Client: My target is a HicB family antitoxin from a type II toxin-antitoxin system of Bacillota: MRYRKYIGTVEFSGEDNCFFGKVIGIKSLLSYEGKFMEDLKKDFQCVVDDYLEDCKERGVTPEQPYNEFLDV

My starting binder is a nanobody, numbered sequentially along its chain: EVQLVESGGRLVRTGGSLRLSCAASGFISIISKMGWFRQAPGKEREVVAAINRRGQPPWHADFVKGRFTISRDNAKNTVYLQMNSLKPEDTAVYYCAARPIFVRPMEYKYWGQGTQVTVSS

Backbone model:
């Protein structure tokens, strides 16, 4: 999944019976979850927006994920 | 620091309705999700429902789907649990919980003291 240049994984937990994932290419742990795939996508976008808002409020430059030219 | 205060728990009859509230205060900008959990006597705490900052509920437990609705008022930093068609098996202490941005999935760090919901026949 991709949102605002951030890339997130999609995994499924059989124990919790839900989807979950994390943003890759950054050091910070940004994770999200959802019962269904559509819920997961919306939660991923929400977590990215929350992270960017937190960075702005603290005056911190957001971590940048992999450059597209470097993903090969 | 985040502080969570639940309210609204009381005794109701089977088939009744009840609305729980949880007000968040303190350093709330770090909170990505809020949710409701419950614990009945002799049982483990279980997730009931959760809602993110955009008001989308990424989770409702199967046992409450169709009967309980989570909602959020961002202006008041408050989440609600509307409980309908209550059953004696819903009797539990209901906890409000909050999940910050930088944690594992489903990891809730901040908890309220709980509010008792009792459903009588």

What does the site look like?

Consultant: The target offers a helical surface rich in acids, including D43, D50 and D54, along with C46, V47 and Y51. Strands contribute C18, F20, S31 and E33, and loops add S28, L29, L30 and K35. All the structures and binding changes we discuss are computed, not measured. Each mutant is built on, and compared with, the best design so far, which I call the reference.

Client: Binder S32, in CDR1, only grazes target D50. Can you tell me whether S32R damages the interface?

Consultant: No, it is predicted to benefit binding, and this mutant becomes the reference. R32 forms a salt bridge with target D43, hydrogen-bonds to the S31 backbone and lies against V47 and D50. Binder N52 and P58 lose contacts, but a long, positive side chain reaching this acidic surface probably outweighs that.

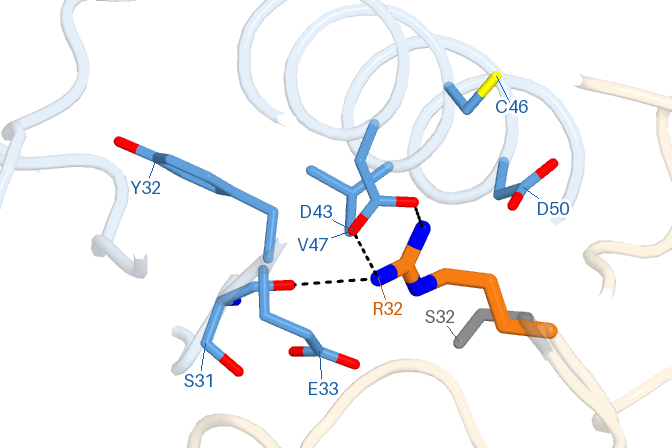
S32R, with the old side chain gray, the new one orange and target residues, including S31, D43, V47 and D50, blue. The close-ups each come from a single predicted structure, whose polar contacts are dashed; the text follows the consensus of the predictions, so the two can differ.

Client: Binder K33 makes salt bridges with target E33 and D43 and a hydrogen bond to the E33 backbone. Would K33N bind better or worse?

Consultant: Far worse than the reference, by prediction. No reliable binding arrangement emerges, so there are no new contacts to read. Asparagine is presumably too short, and lacks the charge, to link the two acids.

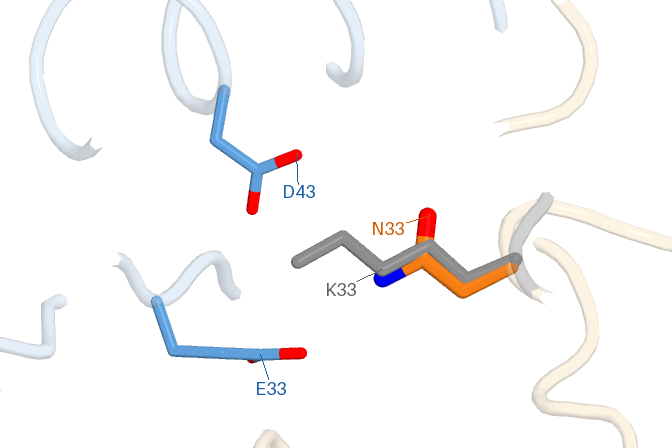
K33N laid onto the reference pose, beside target E33 and D43.

Client: In the binder's CDR3, I101 rests on target D50 and D54, F102 on S28, L30 and Y51, and P105 on F20 and S31. How do I101K, F102W and P105N together affect the favourability of binding?

Consultant: It is predicted to fall sharply, and the binder's placement becomes uncertain. Three nonpolar contact residues change at once, so none can be blamed alone.

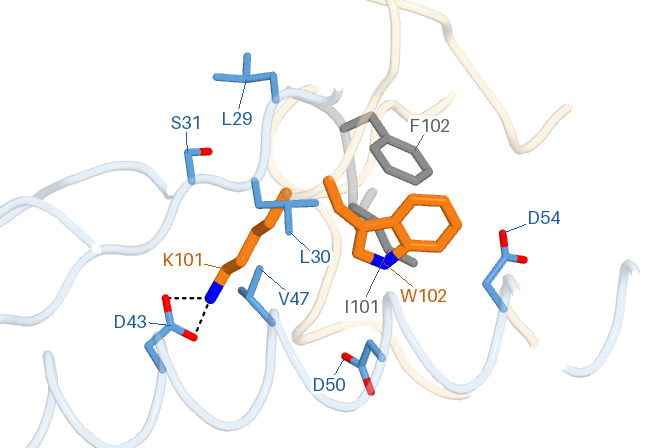
F102W and I101K near target L30, D50 and D54.

Client: Binder R53 pairs with target D50, R99 bonds to S31 and E33, and the V103 backbone bonds to S31. Tell me whether R53N with R99N and V103S leaves binding better or worse.

Consultant: Much worse in the prediction, with no dependable complex. Removing two positive charges that face acids is a plausible cause, though the mutations aren't separated.

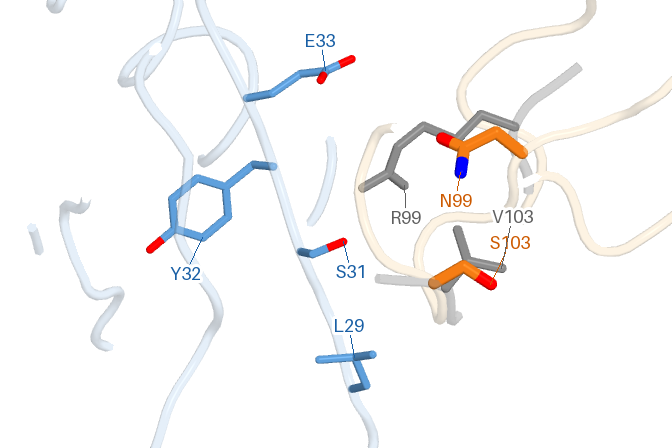
R99N and V103S near target L29, S31 and E33.

Client: Binder R32 contacts target S31, D43, V47 and D50, binder I101 touches D50 and D54, and binder P57 has no steady partner. Does combining R32G, P57G and I101T compromise binding?

Consultant: Yes, predicted binding suffers badly, and no trustworthy pose results. Losing the arginine's salt bridge may matter, but the other mutations could contribute.

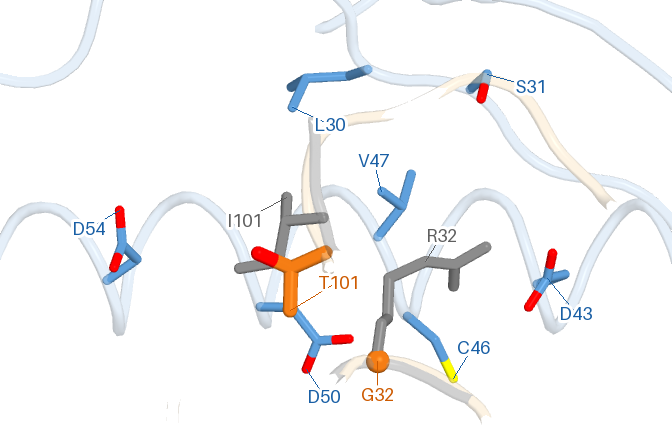
I101T and R32G laid onto the reference pose, near target D43, D50 and D54.

Client: Would R32P alone, replacing one of the binder's partners for target D43, damage the interface?

Consultant: Yes, binding is expected to suffer greatly, with no clear docking position. Proline cannot make the salt bridge, and its ring may also distort the CDR1 backbone.

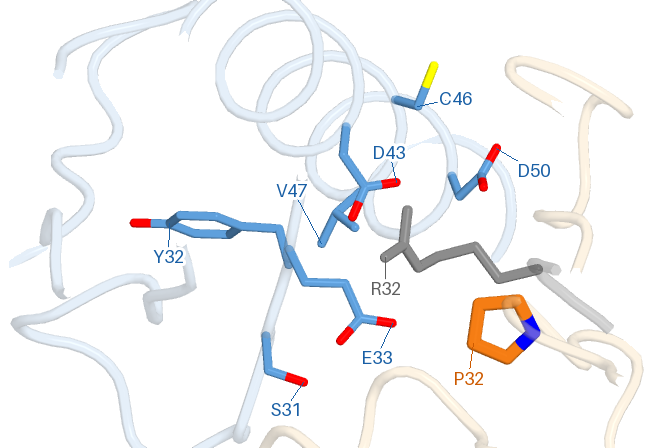
R32P near target S31, D43, V47 and D50.

Client: Staying with that arginine and its contacts to target S31, D43, V47 and D50, would R32T or K33H come next?

Consultant: K33H comes first, at the neighbouring binder lysine, which spans target E33 and D43.

Client: Would that mutant bind better or worse than the reference?

Consultant: Much worse, as modelled, and the complex is unresolved. Histidine is shorter than lysine and mostly uncharged at neutral pH, so it probably cannot hold both acids.

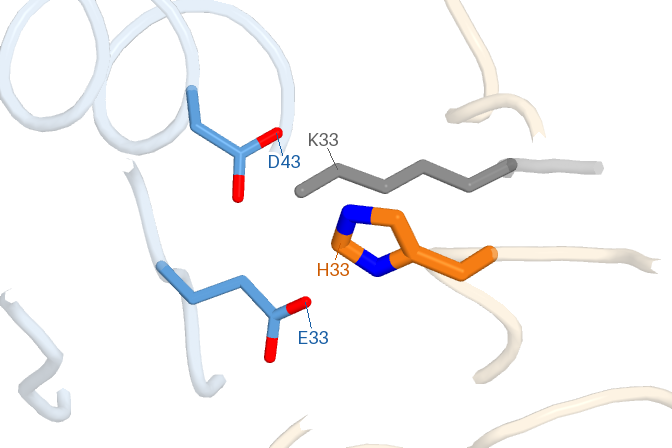
K33H beside target E33 and D43.

Client: And how does R32T, at the arginine paired with target D43, affect the favourability of binding?

Consultant: It is predicted to go down. T32 still touches target D50, but the contacts with S31, D43 and V47 are gone. Binder N52 gains target C46, while binder I101 loses D54. Short, neutral threonine seems to fit without doing the arginine's work.

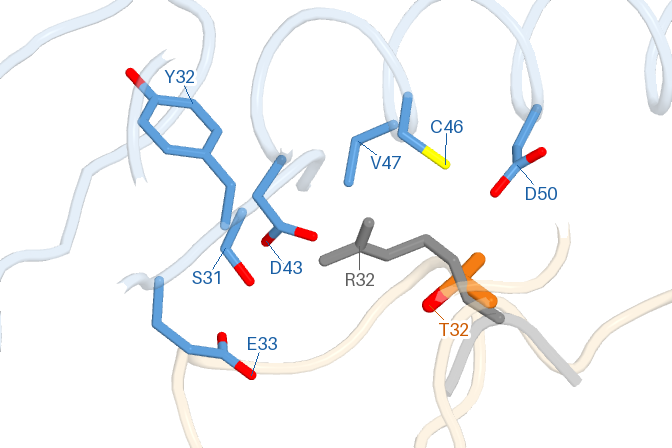
R32T near target S31, D43, V47 and D50.

Client: Binder N52, in CDR2, just brushes target C46. Does N52M leave binding better or worse?

Consultant: Far worse in the prediction, leaving no credible pose. That faint contact doesn't explain so large a loss. Perhaps asparagine supports the loop's shape, or methionine lacks room.

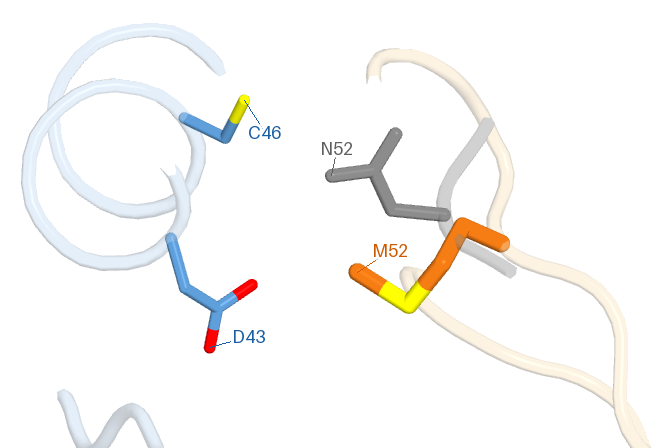
N52M beside target D43 and C46.

Client: Binder M106 lies against target C18 and E33, and its backbone hydrogen-bonds to E33. Does M106R compromise binding?

Consultant: Yes, heavily, the prediction says, with no settled placement. Despite the nearby acid, this spot seems to suit a nonpolar side chain better than a charged one.

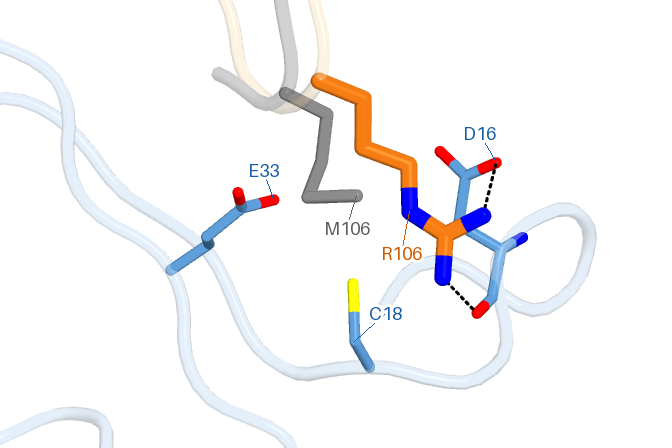
M106R near target D16, C18 and E33.

Client: Does K33Y, at the binder lysine between target E33 and D43, damage the interface?

Consultant: Yes, severely by prediction, and no convincing complex forms. Tyrosine has length but no positive charge. Together with asparagine and histidine, it suggests that the lysine's salt bridges are central.

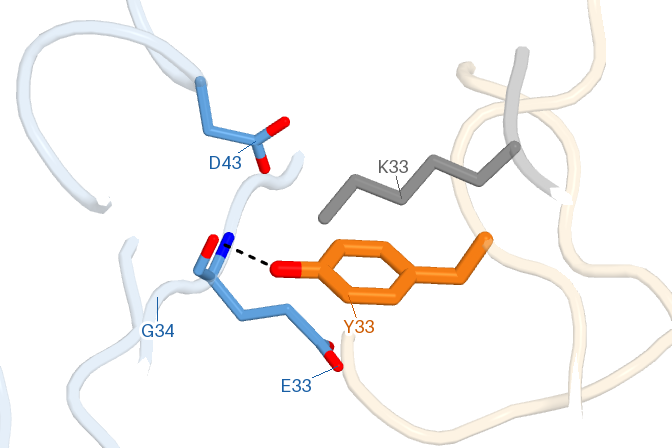
K33Y near target E33, G34 and D43.

Client: Binder R99, in CDR3, hydrogen-bonds to both the side chain and backbone of target S31, and lies along E33 in a salt bridge. Would R99Y bind better or worse?

Consultant: Predicted binding is much worse than the reference's, and the pose is too uncertain to interpret. A neutral ring with one hydroxyl probably cannot replace a charged group that serves two target residues at once.

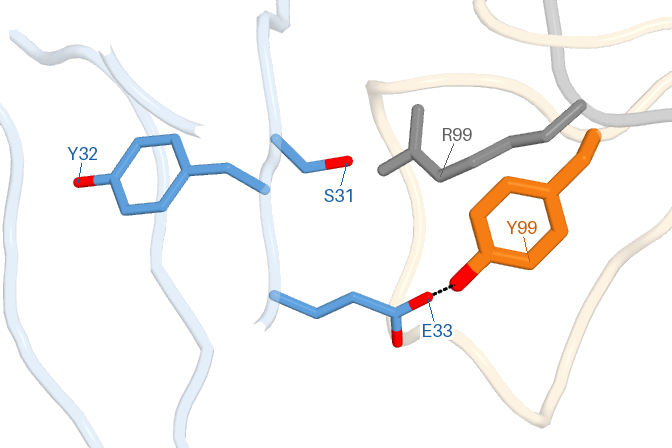
R99Y beside target S31, Y32 and E33.

Client: Binder F102 sits against target S28, L30 and Y51. How does F102Y affect the favourability of binding?

Consultant: It goes up in the prediction, so the reference now carries S32R and F102Y. Y102 keeps those packing partners and adds a hydrogen bond to target D54. The likely gain is the hydroxyl, which reaches an acid at the edge of the patch while the ring stays in place.

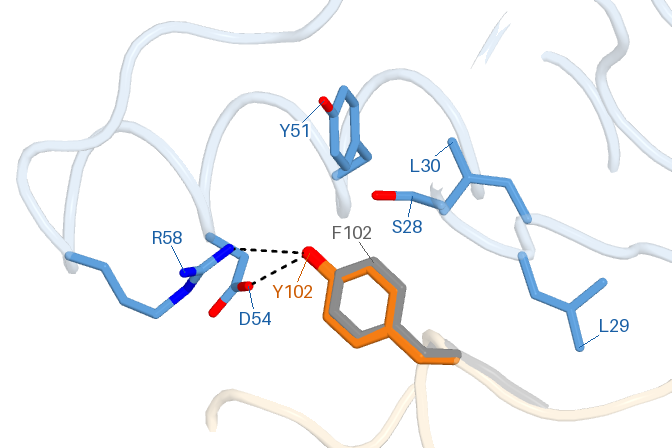
F102Y among target S28, L30, Y51 and D54.

Client: In the binder's CDR2, R53 now only skims target D50. Q56 touches target K42 and C46 and hydrogen-bonds to the K42 backbone, while P57 has no lasting contact. Do R53H, Q56L and P57N together leave binding better or worse?

Consultant: Far worse, as computed, with no well-defined complex. The loop gives up a positive charge, a polar side chain and a rigid proline together. Any of them could matter, and this mutant cannot say which.

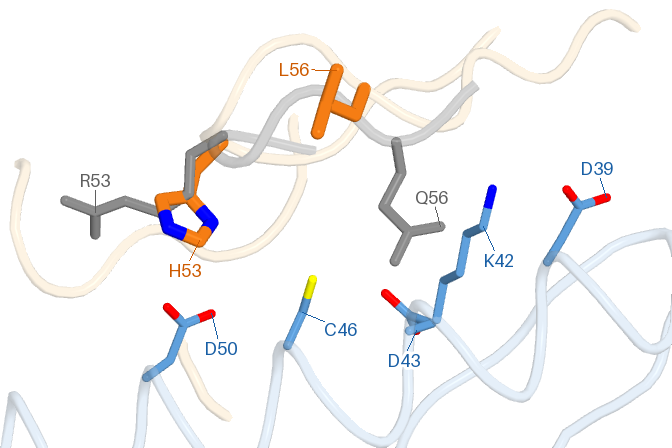
Q56L and R53H laid onto the reference pose, near target K42, C46 and D50.

Client: In this reference, binder R32 pairs with target D43 and D50, Y102 bonds to D54 and lies on S28, L30 and Y51, and P105 rests on F20 and S31. Does R32K with Y102E and P105Y compromise binding?

Consultant: Yes, the predicted loss is large, and the binder finds no reliable position. Lysine keeps the charge at 32, but glutamate replaces a ring with an acid near target D54, and tyrosine adds bulk at 105. Those are plausible causes, though none is isolated.

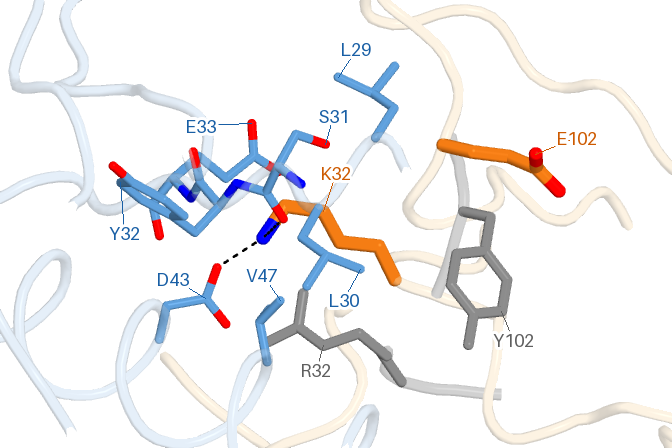
R32K and Y102E near target L30, S31, D43 and V47.

Client: Would P105L alone, where the proline meets target F20 and S31, damage the interface?

Consultant: Yes, binding is expected to suffer badly, and no new contacts can be trusted. Leucine is nonpolar too, so that property is apparently not enough. Proline's compact shape, or its restraint on the CDR3 backbone, may be what counts.

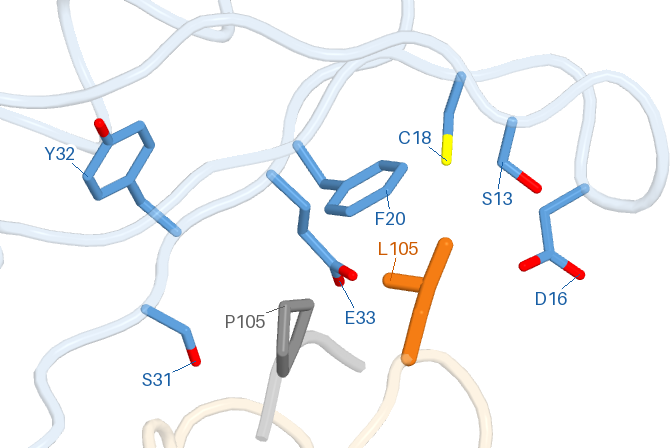
P105L near target C18, F20 and S31.

Client: Binder P58 has no steady contact, and the V103 backbone bonds to target S31. Binder M106 touches target D16, C18 and E33, with a backbone bond to E33. Would a mutant with P58M, V103G and M106L bind better or worse?

Consultant: Better, by prediction, and all three mutations join the reference. M58 lies against target K42 and D43. G103 keeps the S31 bond and adds a backbone-to-backbone hydrogen bond with target L29. L106 keeps the D16 and E33 contacts but leaves C18.

Elsewhere, binder W59 gains target C18 and G34, and the H60 backbone bonds to target K35. Binder R32 loses its D50 salt bridge and its bond to the D43 backbone, and binder R54 leaves target C46. Added CDR2 packing and closer backbone pairing may explain the gain, but no single mutation can take the credit.

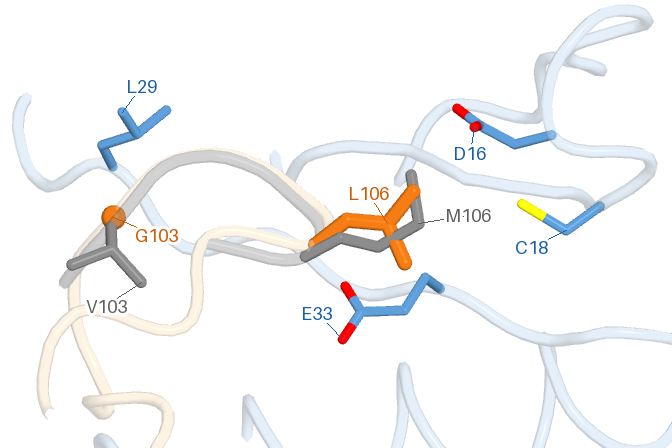
M106L and V103G near target D16, C18, L29 and E33.

Client: Binder R32 now bonds to the target's S31 backbone, pairs with D43 and touches V47 and D50. How does R32Y affect the favourability of binding?

Consultant: It drops steeply in the prediction, although Y32 is well engaged. It hydrogen-bonds to target D43 and the backbones of D43 and V47, and lies against D43, C46, V47 and D50. Binder N52 and R54 gain contacts too. However, the salt bridge from position 32 is gone, as are binder R53's bridge to D50, W59's contact with G34 and H60's bond to K35. Charge pairing seems to be worth more here than extra packing.

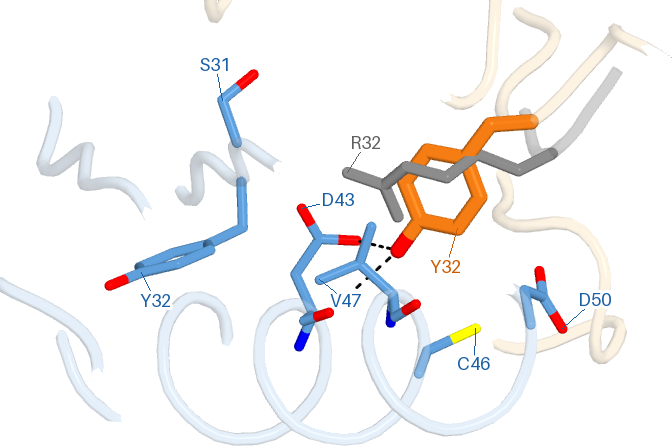
R32Y among target D43, C46, V47 and D50.

Client: Binder G103 bonds through its backbone to target L29 and S31. Tell me whether G103F leaves binding better or worse.

Consultant: Neither; predicted binding looks about equal, and the reference keeps glycine. F103 retains both backbone bonds, which probably explains why such a large side chain is tolerated. Nearby contacts trade off: binder R32 regains its salt bridge to target D50, and P105 and L106 add packing, while R32 and R99 lose their bonds to the S31 backbone.

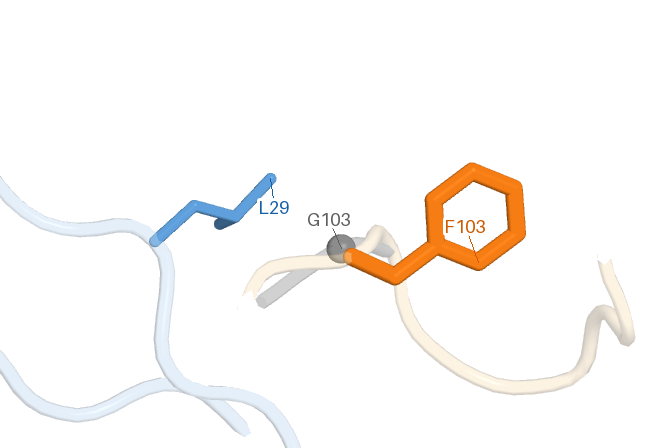
G103F beside target L29.

Client: Which design comes out best overall?

Consultant: The one carrying S32R, P58M, F102Y, V103G and M106L. It is predicted to bind far better than the start, with a confidently modelled interface. Its sequence is: EVQLVESGGRLVRTGGSLRLSCAASGFISIIRKMGWFRQAPGKEREVVAAINRRGQPMWHADFVKGRFTISRDNAKNTVYLQMNSLKPEDTAVYYCAARPIYGRPLEYKYWGQGTQVTVSS

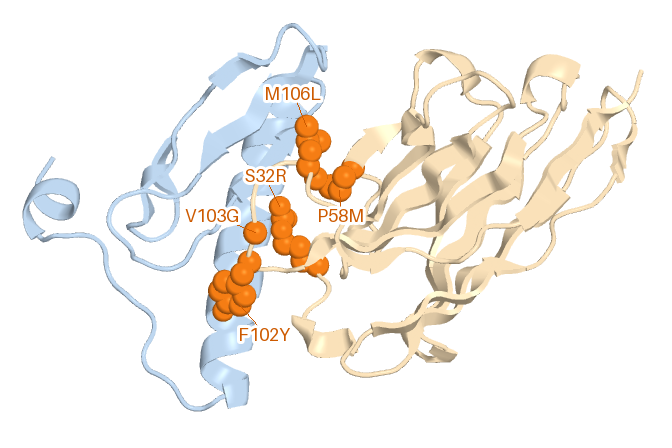
The whole final complex, with the target pale blue, the binder pale orange and the side chains that differ from the start as orange spheres.

Client: So what does this target want from a binder?

Consultant: The predictions favour long, positive side chains facing its acids: binder R32 at target D43, K33 between E33 and D43, and R99 at E33 and S31. Binder R53 and R54 add salt bridges around target D50, though neither was changed alone.

In CDR3, they favour tyrosine at 102, which packs against target L30 and Y51 and bonds to D54, and proline at 105, against F20. Position 103 works through its backbone and accepts glycine or phenylalanine. The best design also has nonpolar side chains at binder 58 and 106, although their separate contributions are unknown.

They argue against neutral replacements at binder 32, 33 and 99, even ones that make more contacts, and against methionine at 52 or leucine at 105. They also disfavour arginine at 106, so positive charge appears to help only at particular positions, even on so acidic a surface.